# Designing an antibody Fv against a betaproteobacterial STAS domain

The target is a STAS domain-containing protein from Betaproteobacteria: MIRDAGDRIEVSGPLTLGKAREMLEAGSALIKRPETVFDLSRVKEVDSSGLTVVFGWVRAAKSQGKTARISNPPQNLLSLAALYGVTELLPLA

The starting Fv, with each chain numbered sequentially: VH: EVKLQESGPGLVAPSQSLSITCTVSGFFSTSERVNWVRQPPGKGLEWLGMISHRGKTAYNSALKSRLSISKDNSKSQVFLKMNSLQTDDTARYYCARARLTIDGAFMDYWGQGTSVTVSS VL: DIELTQSPASLAVSLGQRATISCRASKSVIAFGQESLFWYQQKPGQPPKLLIYLASELNSGVPDRFWGSGSGTDFTLNIHPVEEEDAATYYCQHMQYIGGTFGAGTKLEIK

Here is the predicted structure of the unmutated complex.
Amino acid sequence: MIRDAGDRIEVSGPLTLGKAREMLEAGSALIKRPETVFDLSRVKEVDSSGLTVVFGWVRAAKSQGKTARISNPPQNLLSLAALYGVTELLPLA
Amino acid sequence: EVKLQESGPGLVAPSQSLSITCTVSGFFSTSERVNWVRQPPGKGLEWLGMISHRGKTAYNSALKSRLSISKDNSKSQVFLKMNSLQTDDTARYYCARARLTIDGAFMDYWGQGTSVTVSS
Amino acid sequence: DIELTQSPASLAVSLGQRATISCRASKSVIAFGQESLFWYQQKPGQPPKLLIYLASELNSGVPDRFWGSGSGTDFTLNIHPVEEEDAATYYCQHMQYIGGTFGAGTKLEIK
Repeated sequence: MIRDAGDRIEVSGPLTLGKAREMLEAGSALIKRPETVFDLSRVKEVDSSGLTVVFGWVRAAKSQGKTARISNPPQNLLSLAALYGVTELLPLA
Repeated sequence: EVKLQESGPGLVAPSQSLSITCTVSGFFSTSERVNWVRQPPGKGLEWLGMISHRGKTAYNSALKSRLSISKDNSKSQVFLKMNSLQTDDTARYYCARARLTIDGAFMDYWGQGTSVTVSS
Repeated sequence: DIELTQSPASLAVSLGQRATISCRASKSVIAFGQESLFWYQQKPGQPPKLLIYLASELNSGVPDRFWGSGSGTDFTLNIHPVEEEDAATYYCQHMQYIGGTFGAGTKLEIK
């Protein structure tokens, strides 16, 4: 589930293969400000599709001349980023 | 401007080790990677490995046991070592910059390459 | 590991005609939502040059008579009209964020 909390977008529920398109689309639809921060503090499940979703939000924002960042990334996401060699690309707030 | 320049020994005897230095300039980001690629005379390109700014390496699995890539950021140098050379390691050795982006890493700037001959 | 199969190994094309070069991957080259496939040109005595990134995006300074197409596992590089300076070997490459692989190359000759 993705919810606009005003100052941030709250993400809850899994960032996994089965939910990736839903989460990408829902988050992208909420990119309205020059900078959008996706708060991942309630995300518990992540697989490699989680990186696809996060980078998809960055691309969606960039296509509109905007930026997207993440806050409170779960350790699983950080570990996957390190595994795939893309830690430097994580859009940390 | 981005530049890469390889410097190597030219001629190496079989069973010895190869050491090549890539001197880089014109890029400063932690997102840049240096890749090594070789090309035997008259043959195709073979990716050897890469090193990131932070020192993460990856190697061609067929050659991994013989390869070592390291760097010295203070001198803007990247080093390729290859052990146990044989005559079929004769090739032109290139270093190339790849920028790491959310869209992938691709080699947009290449050095001129340095020729290495493995011969007794 | 992904294997890339280029075809043909060589071709000869008349000036002004179309050259079509194929690259087939053993599995999908999509990395984090992008077609991670690249095309390089190498003229004799020169290092390779990047022509196409992300399967279809033209690199800066490359003439628009070059274009790439395809998705998933099947990709093509097209050159039309072919000019004399296009005599070269063309390589496809898959490169994720760690690791990389080249096709064996396709030599283009002008007849």

All structures and binding effects described here are computed predictions, and none has been measured at the bench.

## The edge at target Gly85 to Leu89

The first candidate is heavy R33H, and computed binding holds level. In CDR-H1, Arg33 forms a salt bridge with target Glu88 and hydrogen-bonds to the backbone of target Gly85. Histidine keeps neither, and heavy Ile102 also leaves target Leu89, so these contacts appear dispensable here. The starting design remains the incumbent, the best so far.

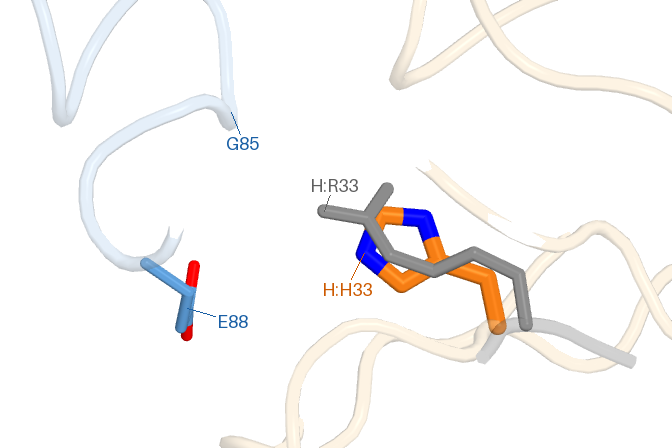
Heavy R33H, with the old side chain gray, the new one orange, and target Gly85 and Glu88 blue. The close-ups each come from a single predicted structure, whose polar contacts are dashed; the text goes by what most predictions agree on, which may be fewer bonds.

Light Y97F also leaves predicted binding about where it was. Phenylalanine lies against target Val86 and Leu89 just as this CDR-L3 tyrosine does, suggesting that the hydroxyl adds little. Tyrosine stays.

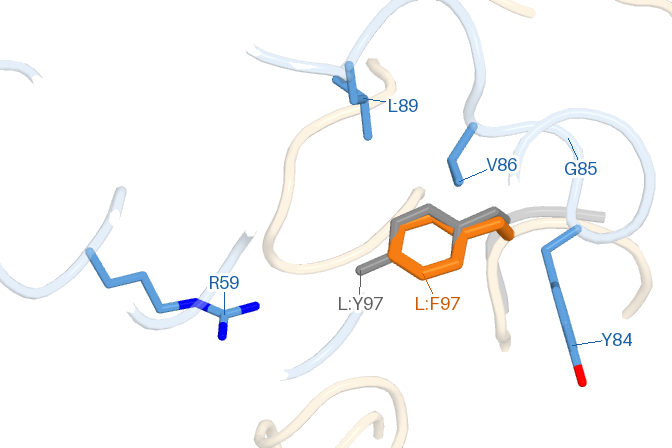
Light Y97F with target Arg59, Tyr84, Gly85, Val86 and Leu89.

## CDR-H3, the light loops and the target Phe55 helix

Pairing heavy R54L with heavy D103F brings a large predicted loss. Heavy Arg54 has no stable target contact, whereas heavy Asp103 forms a salt bridge with target Arg59 that phenylalanine cannot make. The variant cannot be placed reliably on the target, however, so its contacts are unknown and neither swap can be singled out.

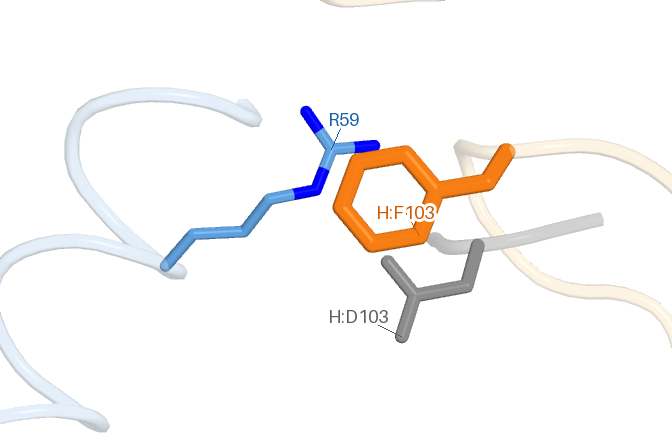
Heavy D103F with target Arg59, the variant overlaid on the earlier design's pose.

With heavy I102V, computed binding is essentially unchanged. In CDR-H3, Ile102 rests against target Phe55, Val58, Arg59 and Leu89, and its backbone hydrogen-bonds to that arginine. Valine, a carbon shorter but similarly branched, gives up only Leu89. The incumbent stands.

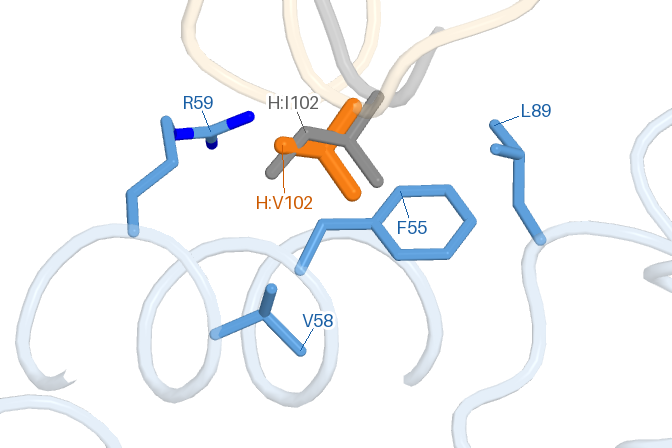
Heavy I102V with target Phe55, Val58, Arg59 and Leu89.

Computed binding goes up with light G99S, which becomes the incumbent. Neither glycine nor serine holds a contact with the target, so the contacts do not explain the gain. Serine might restrict the flexibility of CDR-L3, but that is conjecture.

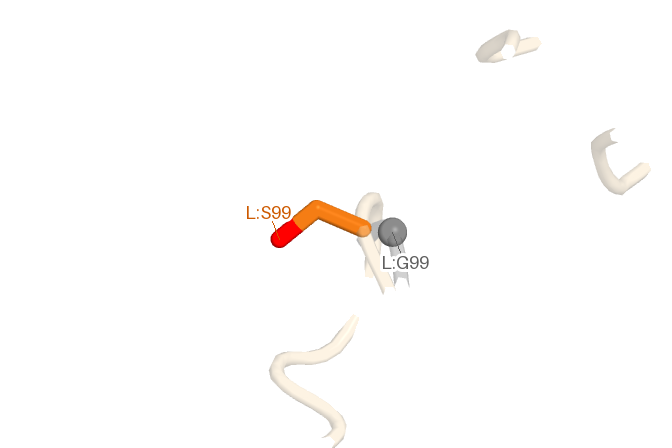
Light G99S, with no target residue near enough to draw.

The next candidate combines heavy I102L and light F32Y, and computed binding goes down sharply. In CDR-L1, Phe32 nestles against target Leu51, Thr52, Phe55 and Tyr84; of these, tyrosine keeps only Leu51 and Phe55. Heavy Leu102 stops packing against target Arg59, although both swapped positions keep their backbone bonds to it. The salt bridges of heavy Arg33 and Asp103 also disappear. A hydroxyl may fit poorly in this largely apolar patch, but the leucine could equally be responsible.

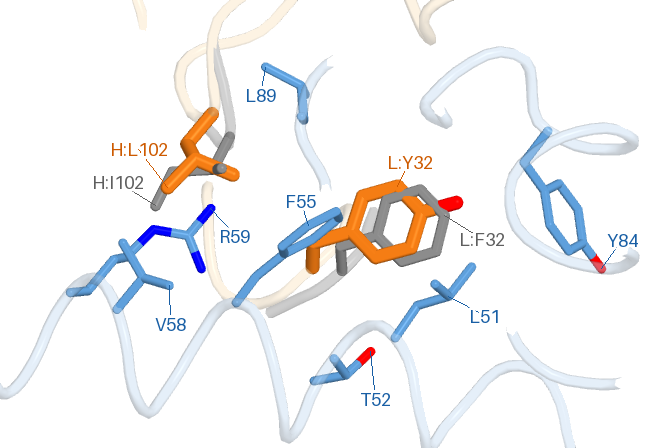
Light F32Y and heavy I102L with target Leu51, Thr52, Phe55, Val58, Arg59, Tyr84 and Leu89.

Heavy I102Q on its own is a predicted loss. Glutamine retains target Phe55 and the backbone bond to target Arg59, and adds a hydrogen bond to the backbone of target Leu89. That apparently fails to repay the packing it surrenders against Val58, Arg59 and Leu89.

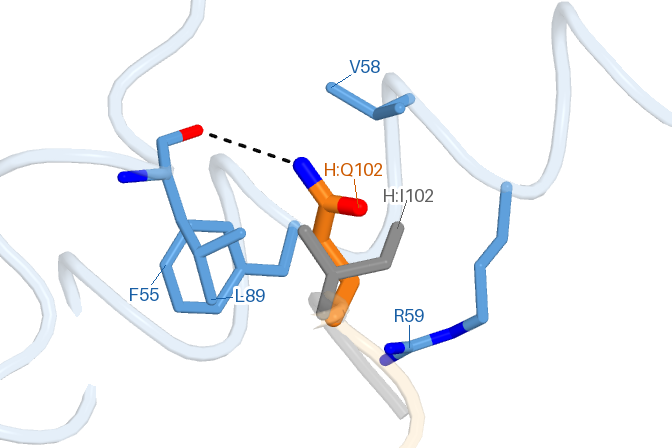
Heavy I102Q with target Phe55, Val58, Arg59 and Leu89.

## Around target Tyr84, Arg59 and Leu89

Heavy S52A with light I98F sends computed binding down. Alanine loses the serine's glancing contact with target Glu88, while light Phe98 keeps the isoleucine's partner, target Tyr84, and adds neighbouring Gly85. The ring may be too bulky for this spot, or the serine hydroxyl may matter; the pair cannot tell us which.

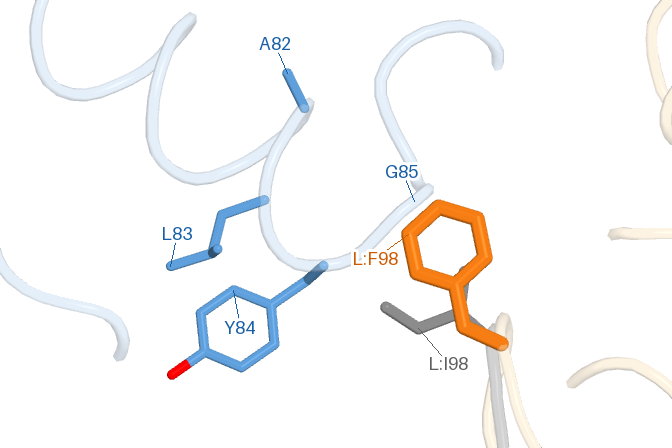
Light I98F with target Ala82, Leu83, Tyr84 and Gly85.

Heavy D103E plus light F32S produces a large predicted loss. Glutamate preserves the salt bridge to target Arg59 and adds one to target Lys62. Serine, in place of the well-packed ring, merely grazes target Thr52, Phe55 and Arg59. Elsewhere, heavy Leu100 gains target Val86 and heavy Arg33 loses its salt bridge. The missing ring is the likelier cause, though it is not tested alone.

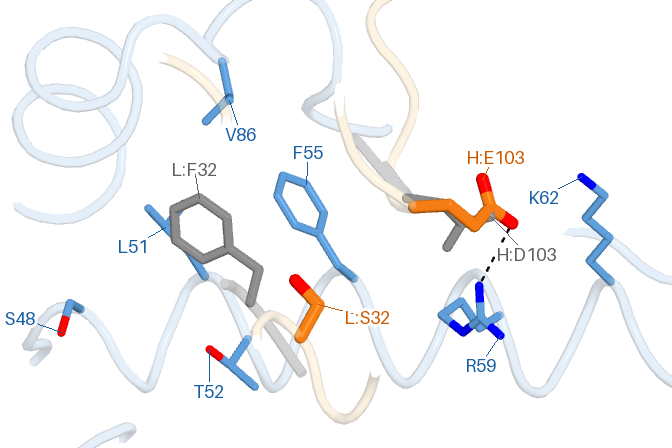
Light F32S and heavy D103E with target Ser48, Leu51, Thr52, Phe55, Arg59, Lys62 and Val86.

Predicted binding scarcely moves with heavy L100S. Leucine leans on target Glu88 and Leu89, whereas serine only brushes Leu89, so this packing seems to contribute little. The incumbent keeps its leucine.

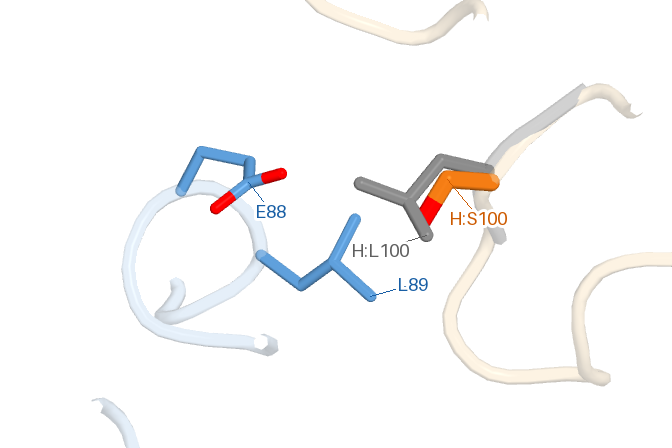
Heavy L100S with target Glu88 and Leu89.

## CDR-L1 and CDR-H3 along target Thr52 to Lys62

Light A31L and light G33D together give a predicted gain, and both enter the incumbent. Light Asp33 settles against target Thr52, which glycine hardly reaches, while light position 31 has no persistent contact before or after. The added packing is a plausible explanation, but either swap could also act by shaping the loop around light Phe32.

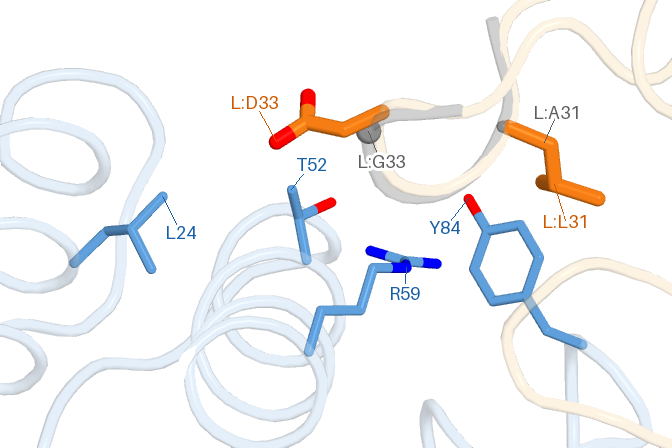
Light G33D and A31L with target Leu24, Thr52, Arg59 and Tyr84.

Computed binding goes down with heavy I102T. Threonine still meets target Phe55 and Leu89, but loses Val58 and both the packing and the backbone bond at Arg59. Heavy Asp103 loses its salt bridge to that arginine too. Since similarly shaped valine is tolerated, the trouble may be a polar group that finds no partner in this setting.

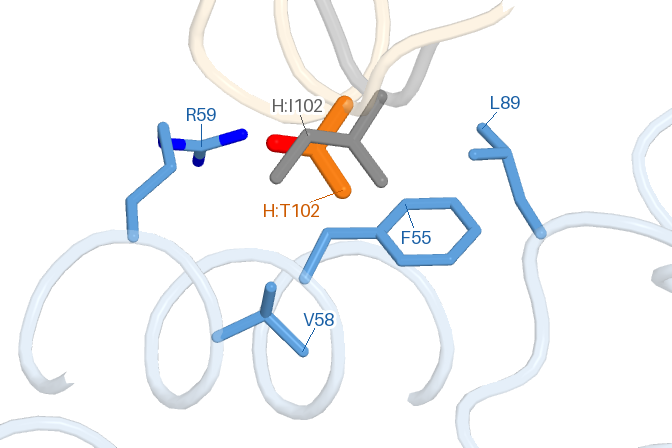
Heavy I102T with target Phe55, Val58, Arg59 and Leu89.

Heavy D103E returns alongside light S36Q, for a predicted gain that makes this candidate the incumbent. The longer acid moves its salt bridge from target Arg59 to target Lys62, and heavy Ile102 loses its backbone bond to Arg59. Light position 36 has no lasting target contact with either side chain. The contacts do not settle which swap helps, but the result strengthens the suspicion that light F32S caused the earlier loss.

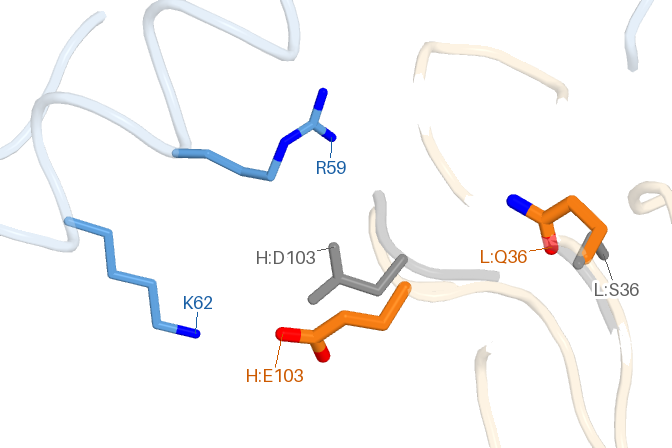
Heavy D103E and light S36Q with target Arg59 and Lys62.

When heavy I102T is paired with light Q34F, computed binding goes up, and both swaps are carried forward. By now heavy Ile102 packs only against target Phe55 and Arg59. Threonine keeps Phe55 and hydrogen-bonds to Arg59 through both backbone and side chain. Light Phe34 lies against that arginine as glutamine did, and heavy Glu103 now joins it. Meanwhile, light Phe32 loses its backbone bond to Arg59, and heavy Leu100 leaves target Glu88 and Leu89.

Threonine may work here because its hydroxyl has a partner, and an aromatic face generally suits arginine's flat, charged end. With both the background and the companion swap different, threonine alone cannot take the credit.

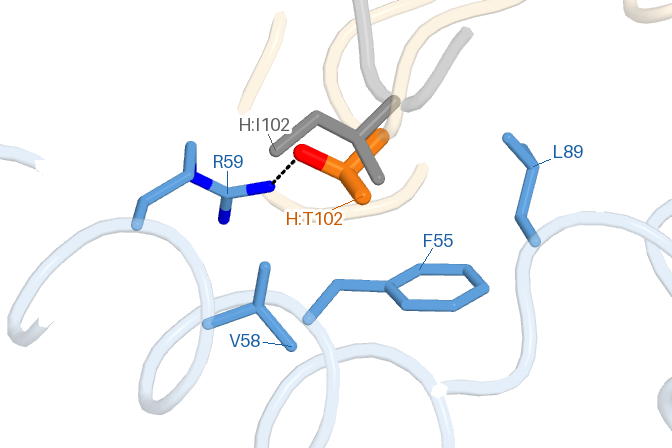
Heavy I102T with target Phe55, Val58, Arg59 and Leu89.

## CDR-L3 and the heavy loops along target Ala82 to Leu89

Heavy R54I with light Y97D causes a large predicted loss. Isoleucine drops the arginine's faint contact with target Glu88, and aspartate abandons the tyrosine's packing against target Val86 and Leu89. Light Phe32 also loses target Thr52 and Tyr84, and heavy Glu103 leaves target Arg59. New contacts, from heavy Lys56 to the backbone of target Ala82 and from heavy Leu100 to target Val86 and Leu89, evidently do not compensate.

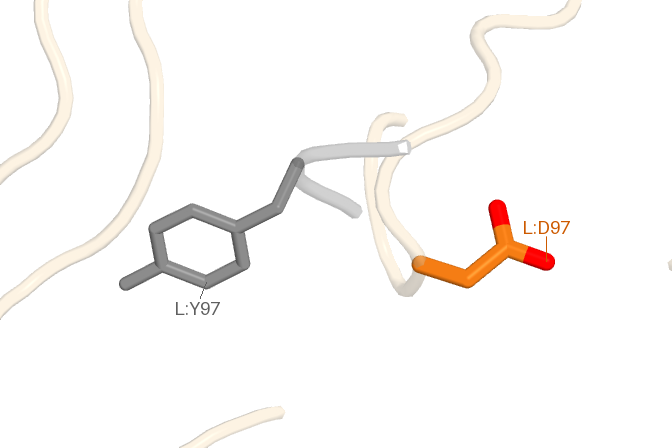
Light Y97D, the old binder overlaid on the new pose, with no target residue near enough to draw.

Light Y97D alone also drives computed binding far down, so this swap is sufficient for a large loss. Aspartate again holds no target contact, and light Phe32 again loses target Thr52 and Tyr84. Heavy Thr102 loses its side-chain bond to target Arg59, while heavy Leu100 regains target Leu89. Given that phenylalanine is tolerated at light position 97, the apolar Val86 and Leu89 surface probably needs a cover that a short, charged side chain cannot provide.

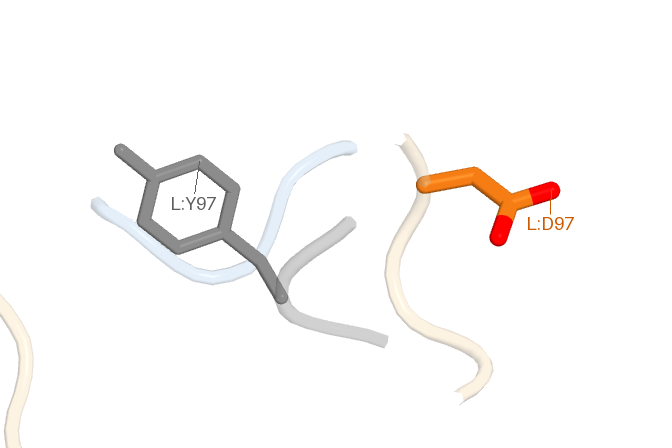
Light Y97D, with the old binder superposed on the new pose and no target residue within drawing range.

Heavy K56Q makes no appreciable difference to predicted binding. Lysine and glutamine alike only skim target Ala82 and Gly85, suggesting that charge matters little at this CDR-H2 position. Lysine stays.

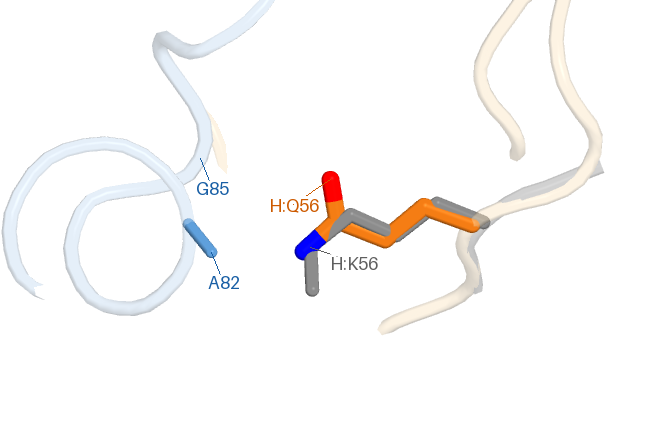
Heavy K56Q with target Ala82 and Gly85.

For heavy R33K with light I98W, the predicted loss is large. Lysine keeps the hydrogen bond to the backbone of target Gly85 but loses the salt bridge to target Glu88. Tryptophan retains target Tyr84 and adds Gly85, as phenylalanine did. Because heavy R33H shed that salt bridge without evident cost, bulk at light position 98 is the stronger suspect, though neither aromatic swap is tested alone.

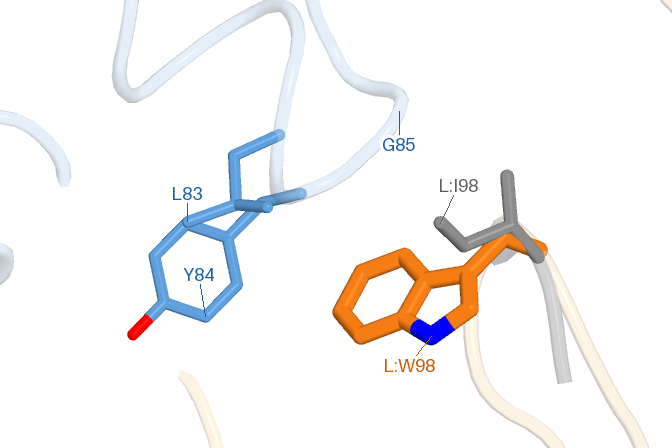
Light I98W with target Leu83, Tyr84 and Gly85.

## The whole interface

The best design is the incumbent carrying heavy I102T and D103E with light A31L, G33D, Q34F, S36Q and G99S. Its computed binding is far above that of the start, and its interface is confidently predicted. In this model, light Leu31 also reaches target Tyr84, and light Phe32 extends to target Val86.

Its sequence: VH: EVKLQESGPGLVAPSQSLSITCTVSGFFSTSERVNWVRQPPGKGLEWLGMISHRGKTAYNSALKSRLSISKDNSKSQVFLKMNSLQTDDTARYYCARARLTTEGAFMDYWGQGTSVTVSS VL: DIELTQSPASLAVSLGQRATISCRASKSVILFDFEQLFWYQQKPGQPPKLLIYLASELNSGVPDRFWGSGSGTDFTLNIHPVEEEDAATYYCQHMQYISGTFGAGTKLEIK

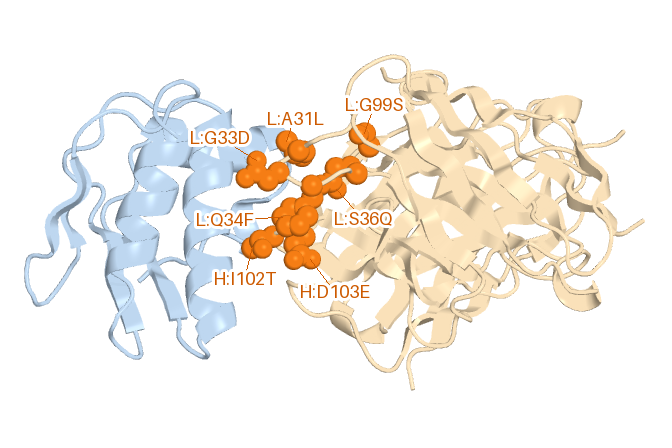
The whole final complex, with the target pale blue, the binder pale orange and side chains that differ from the start as orange spheres.

For this target, the predictions favor aromatic cover over the apolar surface. Light position 32 appears best served by phenylalanine against target Leu51, Thr52, Phe55 and Tyr84, and light position 97 by tyrosine or phenylalanine against target Val86 and Leu89.

Around target Arg59, they favor heavy Thr102, heavy Glu103 and light Phe34 as a set. Heavy position 102 seems to need a compact, beta-branched side chain: isoleucine, valine, or threonine where its hydroxyl can bond. Light Ser99 helps without a direct contact, while light Leu31, Asp33 and Gln36 are supported only as members of pairs. Heavy positions 33, 56 and 100 each tolerate the single swap tried.

The clearest things to avoid are aspartate at light 97 and glutamine or an unpartnered threonine at heavy 102. Paired swaps also argue, less firmly, against serine or tyrosine at light 32, large aromatics at light 98, leucine at heavy 102 and phenylalanine in place of the acid at heavy 103.